A binder at this site had to match a chemically mixed surface, where positively charged side chains, polar groups and hydrophobic patches lay close together across helices, loops and a strand. Covering such a surface means displacing water from polar atoms, a cost that well-placed hydrogen bonds can repay. The target was a GntR family transcriptional regulator from Carnobacteriaceae, possibly a single domain of it, and the binder was a 64-residue minibinder. All structures and binding outcomes described here are predictions, with no experimental measurement behind them.

Target sequence: MFIEVETTSTIPIYTQLINQIKKAIVKRELTEGDYLPSVRILASDLSVNMHTVNKAYNLLTDEGILLKSNKGYTISPIENREATPELASEIQARLEEILVDAFVHECSEELITEWIAKISVKLRKGEE

Starting binder sequence: MTKEEFKKKHFDESVQDFYSMMREEYPGKGDEILSKMSKEEIEANANKLGDIAYELYLEELENQ

Here is the predicted structure of the unmutated complex.
Amino acid sequence: MFIEVETTSTIPIYTQLINQIKKAIVKRELTEGDYLPSVRILASDLSVNMHTVNKAYNLLTDEGILLKSNKGYTISPIENREATPELASEIQARLEEILVDAFVHECSEELITEWIAKISVKLRKGEE
Amino acid sequence: MTKEEFKKKHFDESVQDFYSMMREEYPGKGDEILSKMSKEEIEANANKLGDIAYELYLEELENQ
Repeated sequence: MFIEVETTSTIPIYTQLINQIKKAIVKRELTEGDYLPSVRILASDLSVNMHTVNKAYNLLTDEGILLKSNKGYTISPIENREATPELASEIQARLEEILVDAFVHECSEELITEWIAKISVKLRKGEE
Repeated sequence: MTKEEFKKKHFDESVQDFYSMMREEYPGKGDEILSKMSKEEIEANANKLGDIAYELYLEELENQ
């Protein structure tokens, strides 16, 4: 798992951590039952405050992406991460916002389809 | 070590943790937010972070 923090970004660091952990799961760099580093170890490795890492881990646990035990944090089973109808609807609403932006800037549906294909290949191969 | 002893020993660290966390959570705005906070507000937040730090310390002991 390779996590990088962009300190010059306007995106909060805990949000960056959440997004990168989710991306690592999609890329299969982290799989069900894999342990994440402890909060203190990851904070030290990234030069980030431990409370910022703790917040990211807690939010991922609340979302069902992680399981917390006395031994640490693991990646949840796939069953726990399957979208409910409510979650799927929320994801679809965000996709609509993206499509509105793309269409108003004259990006064709064909172009967007190419983007999806390229991004999907990139995420499946765990590169680029 | 008791929770009270741990928090008292590490209080200065918890204050620095609060400053760092605010800068990390509010990029470019953290220092402005901090400058508007009273000493009492900063210390109250640091105290809450001390509770969390104690919990993390206990978890580390269980895994040794």

In the starting model, the binder met the target through helix 1, the loop after it and helix 3. A script chose the substitutions, and each trial was built on and compared with the best design so far. All substitutions refer to binder residues.

Trial 1 introduced E25D+E62D. E25, in helix 1, packed against target Y14 and formed a salt bridge with target K55, while E62, in helix 3, only grazed target N70. With both substitutions present, the binder's predicted hold on the target stayed about the same, and the starting design was retained. D25 preserved both interactions, and D62 made no lasting contact. A shorter acidic side chain apparently served equally well at either position.

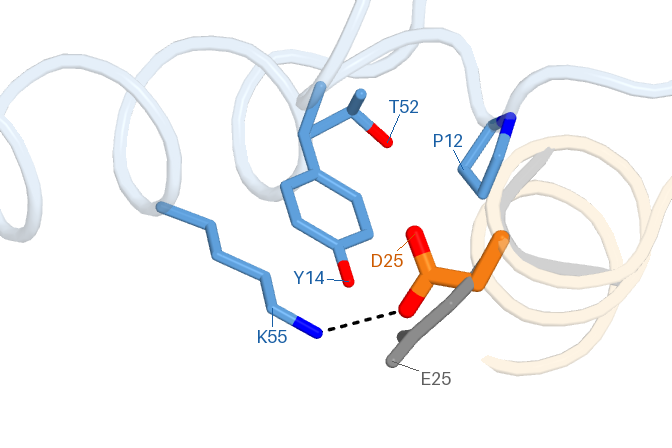
E25D is shown with target P12, Y14, T52 and K55; in the close-ups, the old side chain is gray, the new one orange and the target's residues blue. Throughout, dashed lines are the polar contacts of just the one model drawn; the text counts only contacts that most of the models share.

Trial 2 made E59D+N63R in helix 3, where E59 formed a salt bridge with target K68 and N63 brushed target N70. Carrying this pair, the binder was predicted to bind much like the starting design, which stayed in place. D59 still reached K68. R63 skimmed target S38 and the stretch from N70 to Y73, contacts probably too light to add anything.

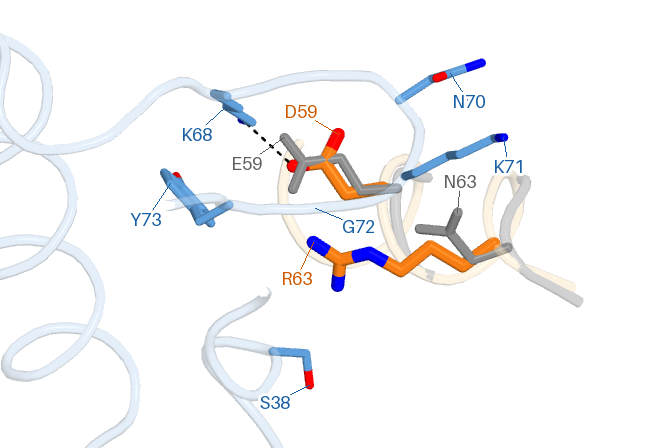
E59D+N63R is shown with target S38, K68, N70, K71, G72 and Y73.

Trial 3 tested E24Y+E62Q. E62 was peripheral, whereas E24, in helix 1, packed against target I13, V48, N49 and T52. It also hydrogen-bonded to T52 and the backbone of N49, and its own backbone bonded to that of I13. Predicted engagement of the target fell sharply, and the pair was discarded. The variant could not be placed reliably on the target. E24Y was the likelier cause, since a bulky aromatic ring would be ill suited to reproducing the glutamate's closely fitted hydrogen bonds.

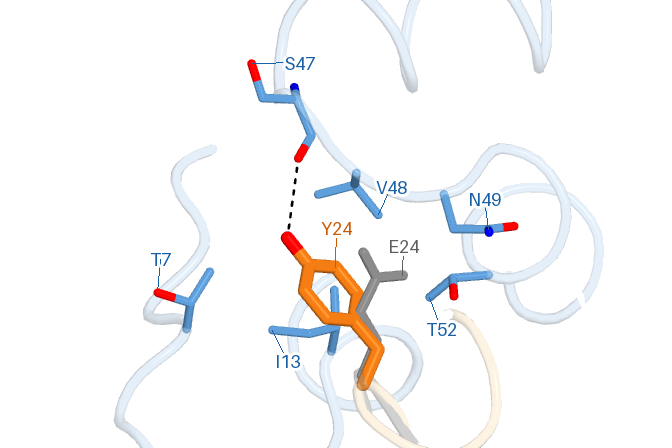
E24Y is shown with target T7, I13, S47, V48, N49 and T52.

Trial 4 combined D17H+A53Q. D17, in helix 1, packed against and hydrogen-bonded to target N49 and H51; A53, in helix 3, lay at the fringe of target R40, M50 and H51. With these substitutions, the modelled hold loosened greatly, and neither was kept. H17 bonded to N49 and packed against N49, M50 and H51, but the hydrogen bond to H51 now came from Q53, which also packed against M50 and H51. Binder S20 exchanged its packing on N49 for a hydrogen bond. The plentiful contacts did not explain the size of the loss, although a compact carboxylate may have suited N49 and H51 better than a ring.

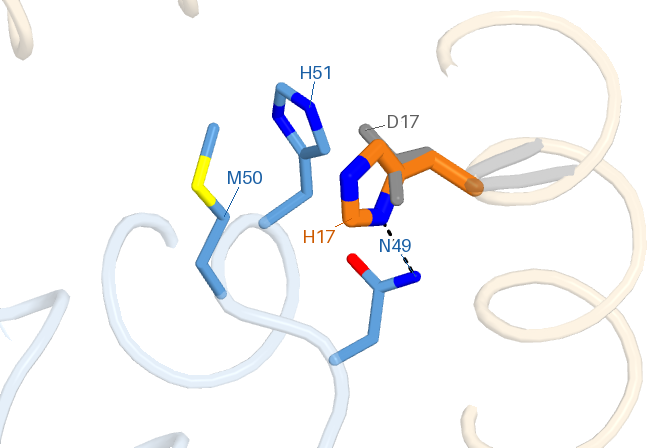
D17H is shown with target N49, M50 and H51.

Trial 5 paired E24M+L56F, replacing the hydrogen-bonding glutamate and a helix 3 leucine that packed against target M50 and N54. The binder carrying them was predicted to bind far more weakly than the starting design and was set aside. No dependable complex emerged. Methionine has roughly the reach of glutamate but lacks its strong hydrogen-bond acceptors, which could account for the result; crowding by F56 could not be excluded.

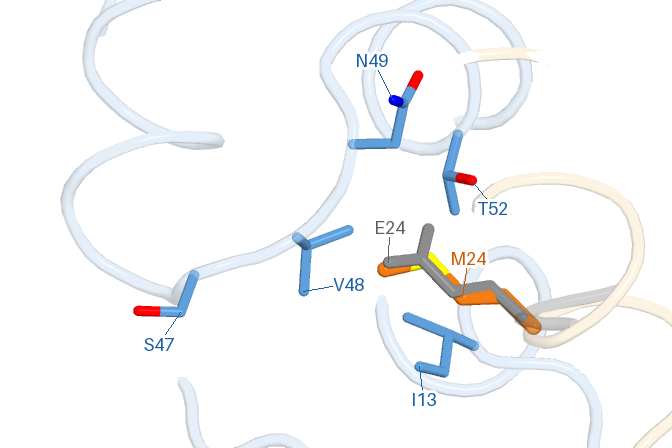
E24M is shown with target I13, S47, V48, N49 and T52, with the variant superimposed on the earlier design's pose.

Trial 6 made M21L+E24Y in helix 1, where M21 rested on target H51 and E24 bonded to target N49 and T52. Computed engagement waned severely, and the starting design remained the best so far. The binding geometry was again uncertain. The same result with a different partner strengthened the case against Y24 and left the effect of L21 unknown.

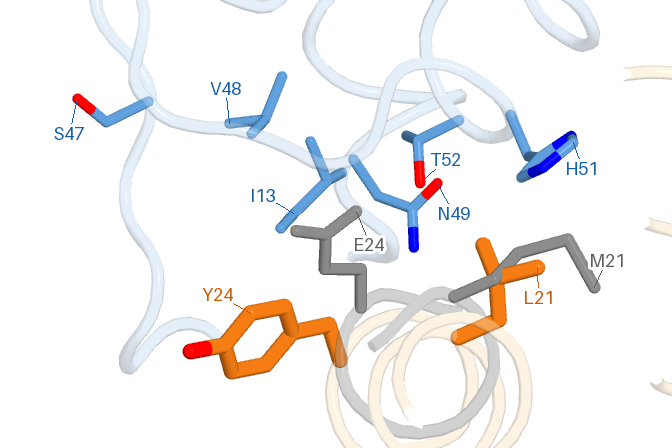
M21L+E24Y is shown with target I13, S47, V48, N49, H51 and T52.

Trial 7 introduced L49F+A53E in helix 3. L49 packed against target H51, which A53 approached only lightly, along with R40 and M50. With this pair present, the predicted hold loosened, and the variant was dropped. F49 still packed against H51, and E53 packed against M50 and H51 and hydrogen-bonded to the latter. Binder M21 gained contact with target K55. Binder D17 gained a backbone hydrogen bond with target N49 but lost its packing there and its bond to H51. As in trial 4, a new partner for H51 at position 53 coincided with loss of the one at position 17, suggesting an unfavorable trade.

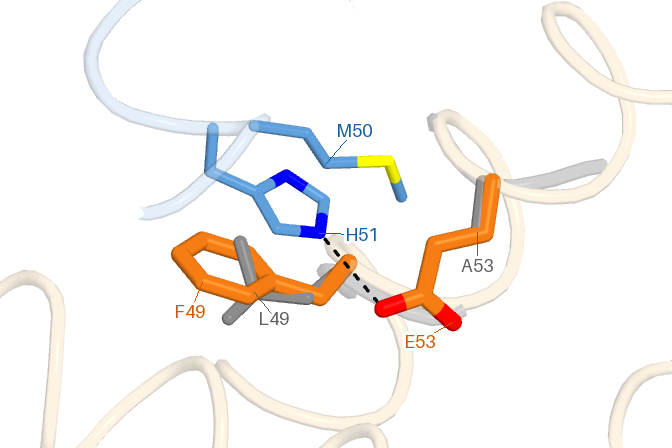
L49F+A53E is shown with target M50 and H51.

Trial 8 tested D17E+E59N, altering the aspartate bonded to target N49 and H51 and the glutamate paired with target K68. The resulting binder was expected to bind far worse than the starting design and was not carried forward. Its position on the target was unresolved. An extra methylene could have pushed the carboxylate at 17 past its partners, and a neutral amide at 59 could not form a salt bridge, but the two effects were inseparable.

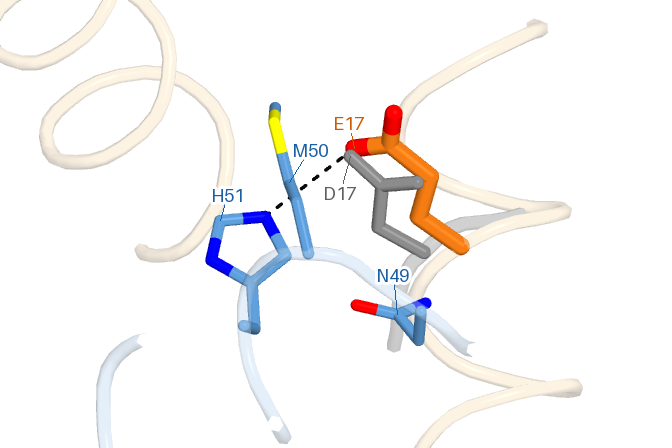
D17E is shown with target N49, M50 and H51.

Trial 9 combined E24Q+E59D, at the residue nestled among target I13, V48, N49 and T52 and the one facing target K68. Modelled engagement dropped steeply, and the pair was rejected. No trustworthy bound arrangement was found. Because E59D had been tolerated in trial 2, the evidence pointed to E24Q. Glutamine nearly matches glutamate in shape, but loses the charge and swaps an acceptor oxygen for a donor NH2, so the site appeared to need the carboxylate itself.

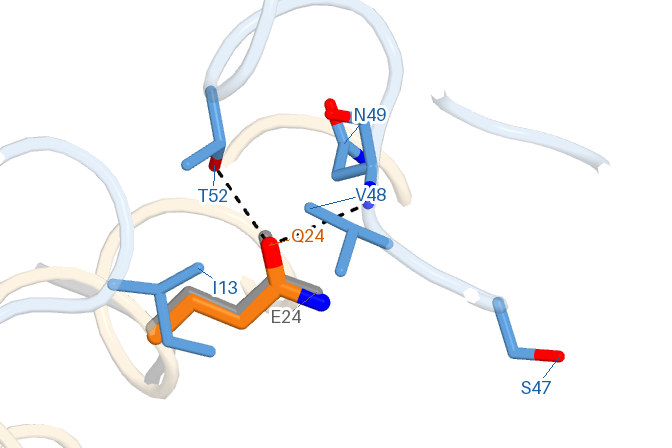
E24Q is shown with target I13, S47, V48, N49 and T52.

Trial 10 made M21Y+Y57D. M21 packed against target H51, and Y57, in helix 3, had only glancing contact with target R40. With both in place, the binder's hold was predicted to weaken, and the starting design was kept. Y21 spread across H51, T52 and K55, and D57 formed a salt bridge with R40. At target N49, binder D17 exchanged its earlier hydrogen bond and packing for a backbone bond, and binder S20 switched from packing to hydrogen bonding. That rearrangement, or the loss of an aromatic residue from helix 3, may have outweighed the added contacts.

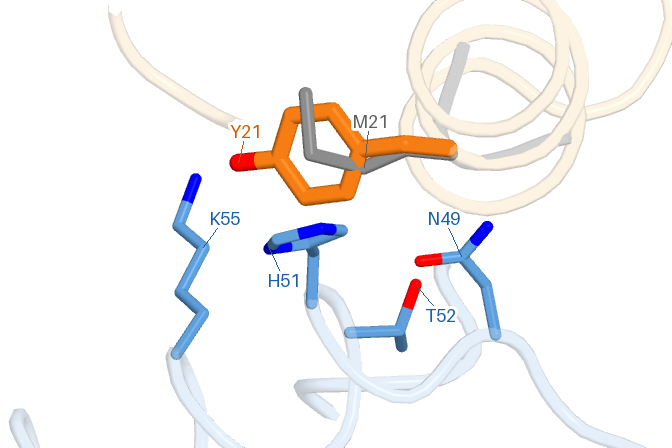
M21Y is shown with target N49, H51, T52 and K55.

Trial 11 paired M21Y+A53M, enlarging two residues beside target H51: M21 packed against it and A53 scarcely reached it. Carrying these substitutions, the binder was computed to bind much more weakly than the starting design, and it was discarded. The model gave no reliable placement, leaving no contacts to explain the loss. The two larger side chains may have competed for room near H51.

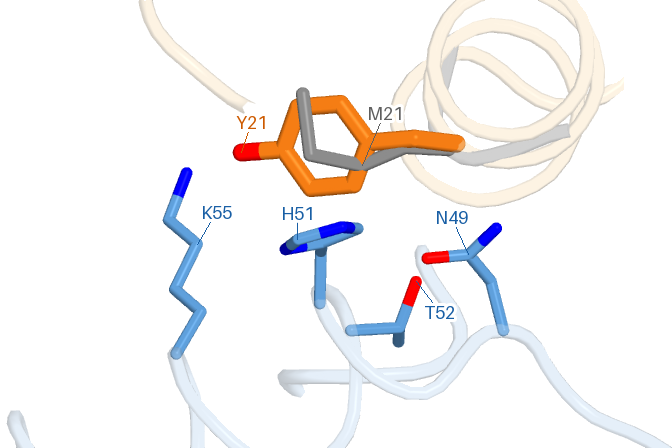
M21Y is shown with target N49, H51, T52 and K55.

Trial 12 introduced S20E+L49I. Binder S20, in helix 1, packed against target N49, and binder L49 against target H51. Predicted engagement persisted essentially unchanged, so the starting design stayed. E20 added a hydrogen bond to N49 while still packing against it, I49 maintained contact with H51, and binder D17 lost its packing on N49. The gain and loss around N49 may have cancelled, and one aliphatic side chain seemed able to replace another at position 49.

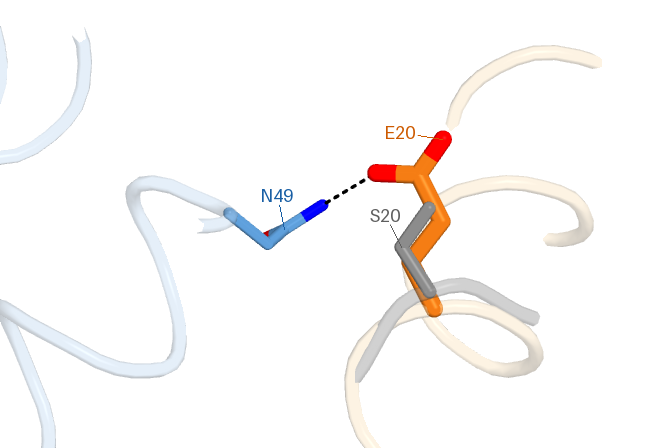
S20E is shown with target N49.

Trial 13 tested E25S+Y57W. E25 lay against target Y14 and paired with target K55, while Y57 grazed target R40. With this pair present, the modelled hold tightened, and the variant became the best design so far. S25 kept the packing on Y14 without the salt bridge, and W57 had no persistent contact with the target, so the contacts did not explain the gain. Exposed salt bridges often contribute little because water competes for both charges, and tryptophan may have supported the binder's own fold. Neither substitution could be credited alone.

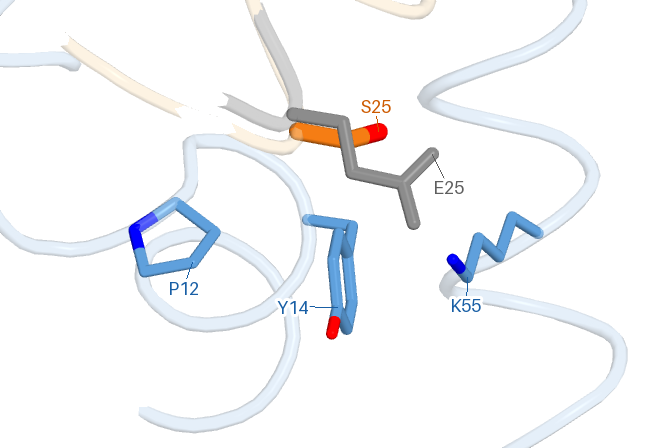
E25S is shown with target P12, Y14 and K55.

Trial 14 added E24L+L49K to this new design, in which E24 still bonded to target N49 and T52 and L49 packed against target H51. The binder carrying them was predicted to bind far worse than the best design so far, and both were dropped. No credible complex was obtained. A leucine side chain cannot hydrogen-bond and would probably have left the target's polar groups unsatisfied, while lysine put a charge into a formerly nonpolar contact.

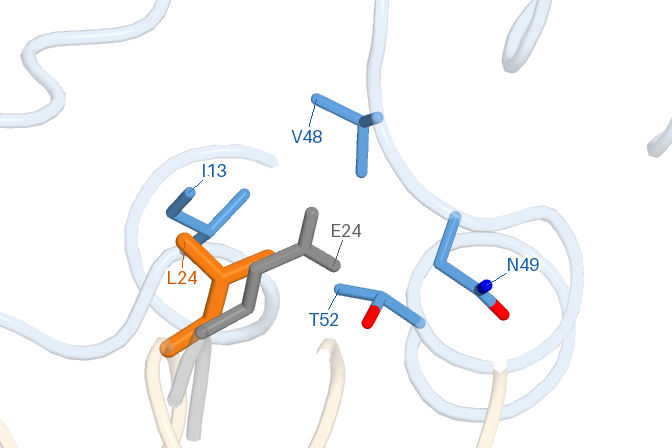
E24L is shown with target I13, V48, N49 and T52, with the variant superimposed on the earlier design's pose.

Trial 15 made E24S+A53T, replacing the glutamate at target N49 and T52 and the alanine now just touching target M50 and H51. Computed engagement declined drastically, and the trial 13 design was retained. The variant had no well-defined position on the target. Serine can hydrogen-bond but was probably too short to stand in for the carboxylate; branched threonine, less suited to helices than alanine, may have added to the loss.

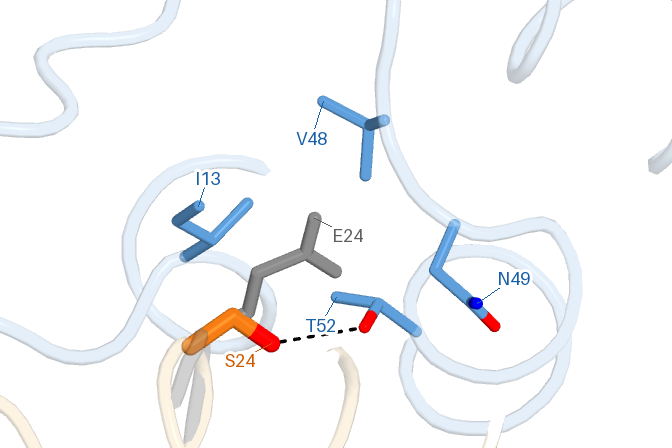
E24S is shown with target I13, V48, N49 and T52.

Trial 16 combined S20N+E24Q, at two residues that both contacted target N49. With the two amides present, the predicted hold slackened greatly, and neither was adopted. Once more the complex could not be modelled with confidence. Position 20 had accepted a larger residue in trial 12, whereas E24Q had accompanied the same outcome in trial 9, again implicating loss of the carboxylate.

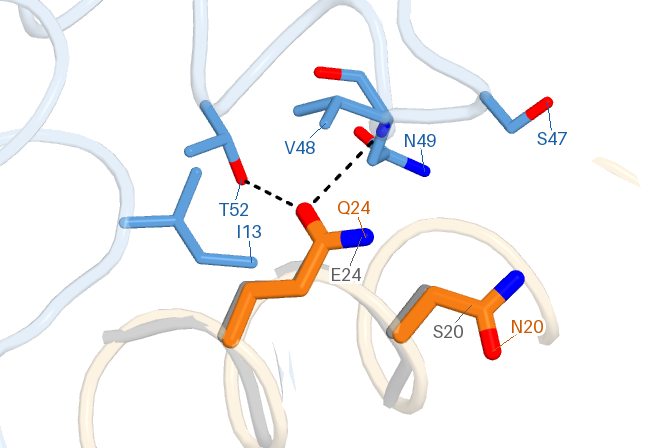
S20N+E24Q is shown with target I13, S47, V48, N49 and T52.

Trial 17 introduced M21Y+A53R, where M21 packed against target H51 and A53 lightly touched target M50 and H51. Carrying this pair, the binder was predicted to bind better than the best design so far and replaced it. Y21 packed against H51, T52 and K55 and hydrogen-bonded to K55. R53 packed against M50, although it brought a positive charge close to target R40, and binder D17 kept its bonds to N49 and H51. Since M21Y had also appeared in two unfavorable variants, any benefit seemed to depend on context. S25 may have freed K55 for the tyrosine hydroxyl, and arginine may have covered M50 without competing for H51, but no variant isolated either effect.

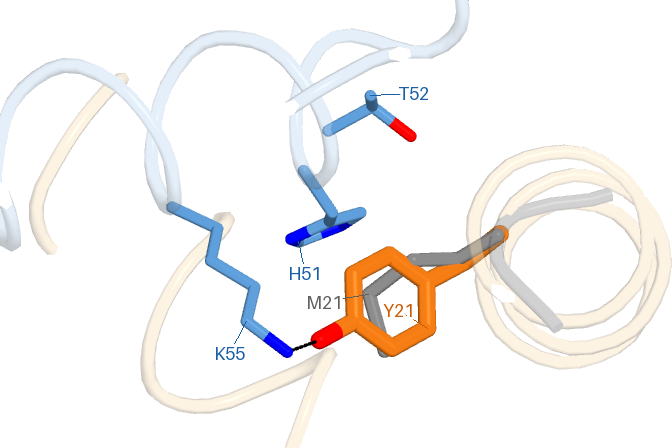
M21Y is shown with target H51, T52 and K55.

The trial 17 design, carrying M21Y+E25S+A53R+Y57W, was the best overall. It was predicted to bind far better than the starting design, and its interface was modelled with confidence.

Final binder sequence: MTKEEFKKKHFDESVQDFYSYMRESYPGKGDEILSKMSKEEIEANANKLGDIRYELWLEELENQ

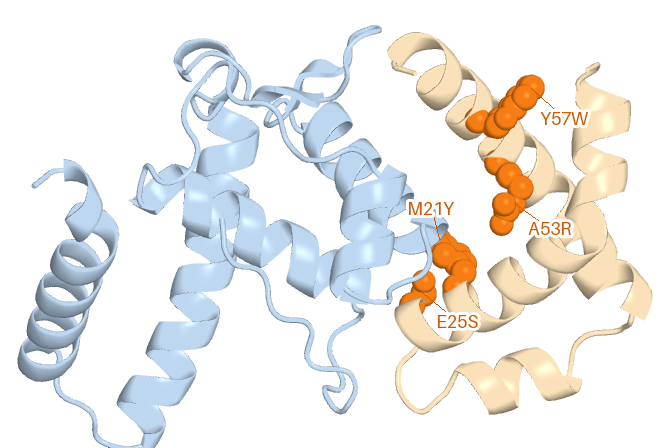
The whole final complex is shown with the target pale blue, the binder pale orange and the side chains that differ from the start as orange spheres.

Taken together, the predictions favored a binder anchored by two carboxylates in helix 1: E24, bonded to target T52 and the N49 backbone, and D17, bonded to target N49 and H51. Every variant that replaced either was predicted to bind far worse, although each also carried a second substitution. Around these anchors, the favored design placed aliphatic L49 and I52 against target H51, L56 against target V39 and M50, and P27 against target T10 and P12. An acidic residue at 59, either glutamate or aspartate, paired with target K68, and E60 packed against target R40. Positions 20, 62 and 63 tolerated some change.

The predicted gains came from a small serine at 25 together with tryptophan at 57, and then, on that background, from a tyrosine at 21 spanning target H51, T52 and K55 together with an arginine at 53 lying on target M50. The predictions argued against replacing E24, even with glutamine, against changing the length or chemistry of D17, and against residues at 53 that took over its hydrogen bond to H51. They also gave no reason to pursue salt bridges for their own sake: the variant that gained one to R40 fared worse, and the variant that gave up the one to K55 fared better.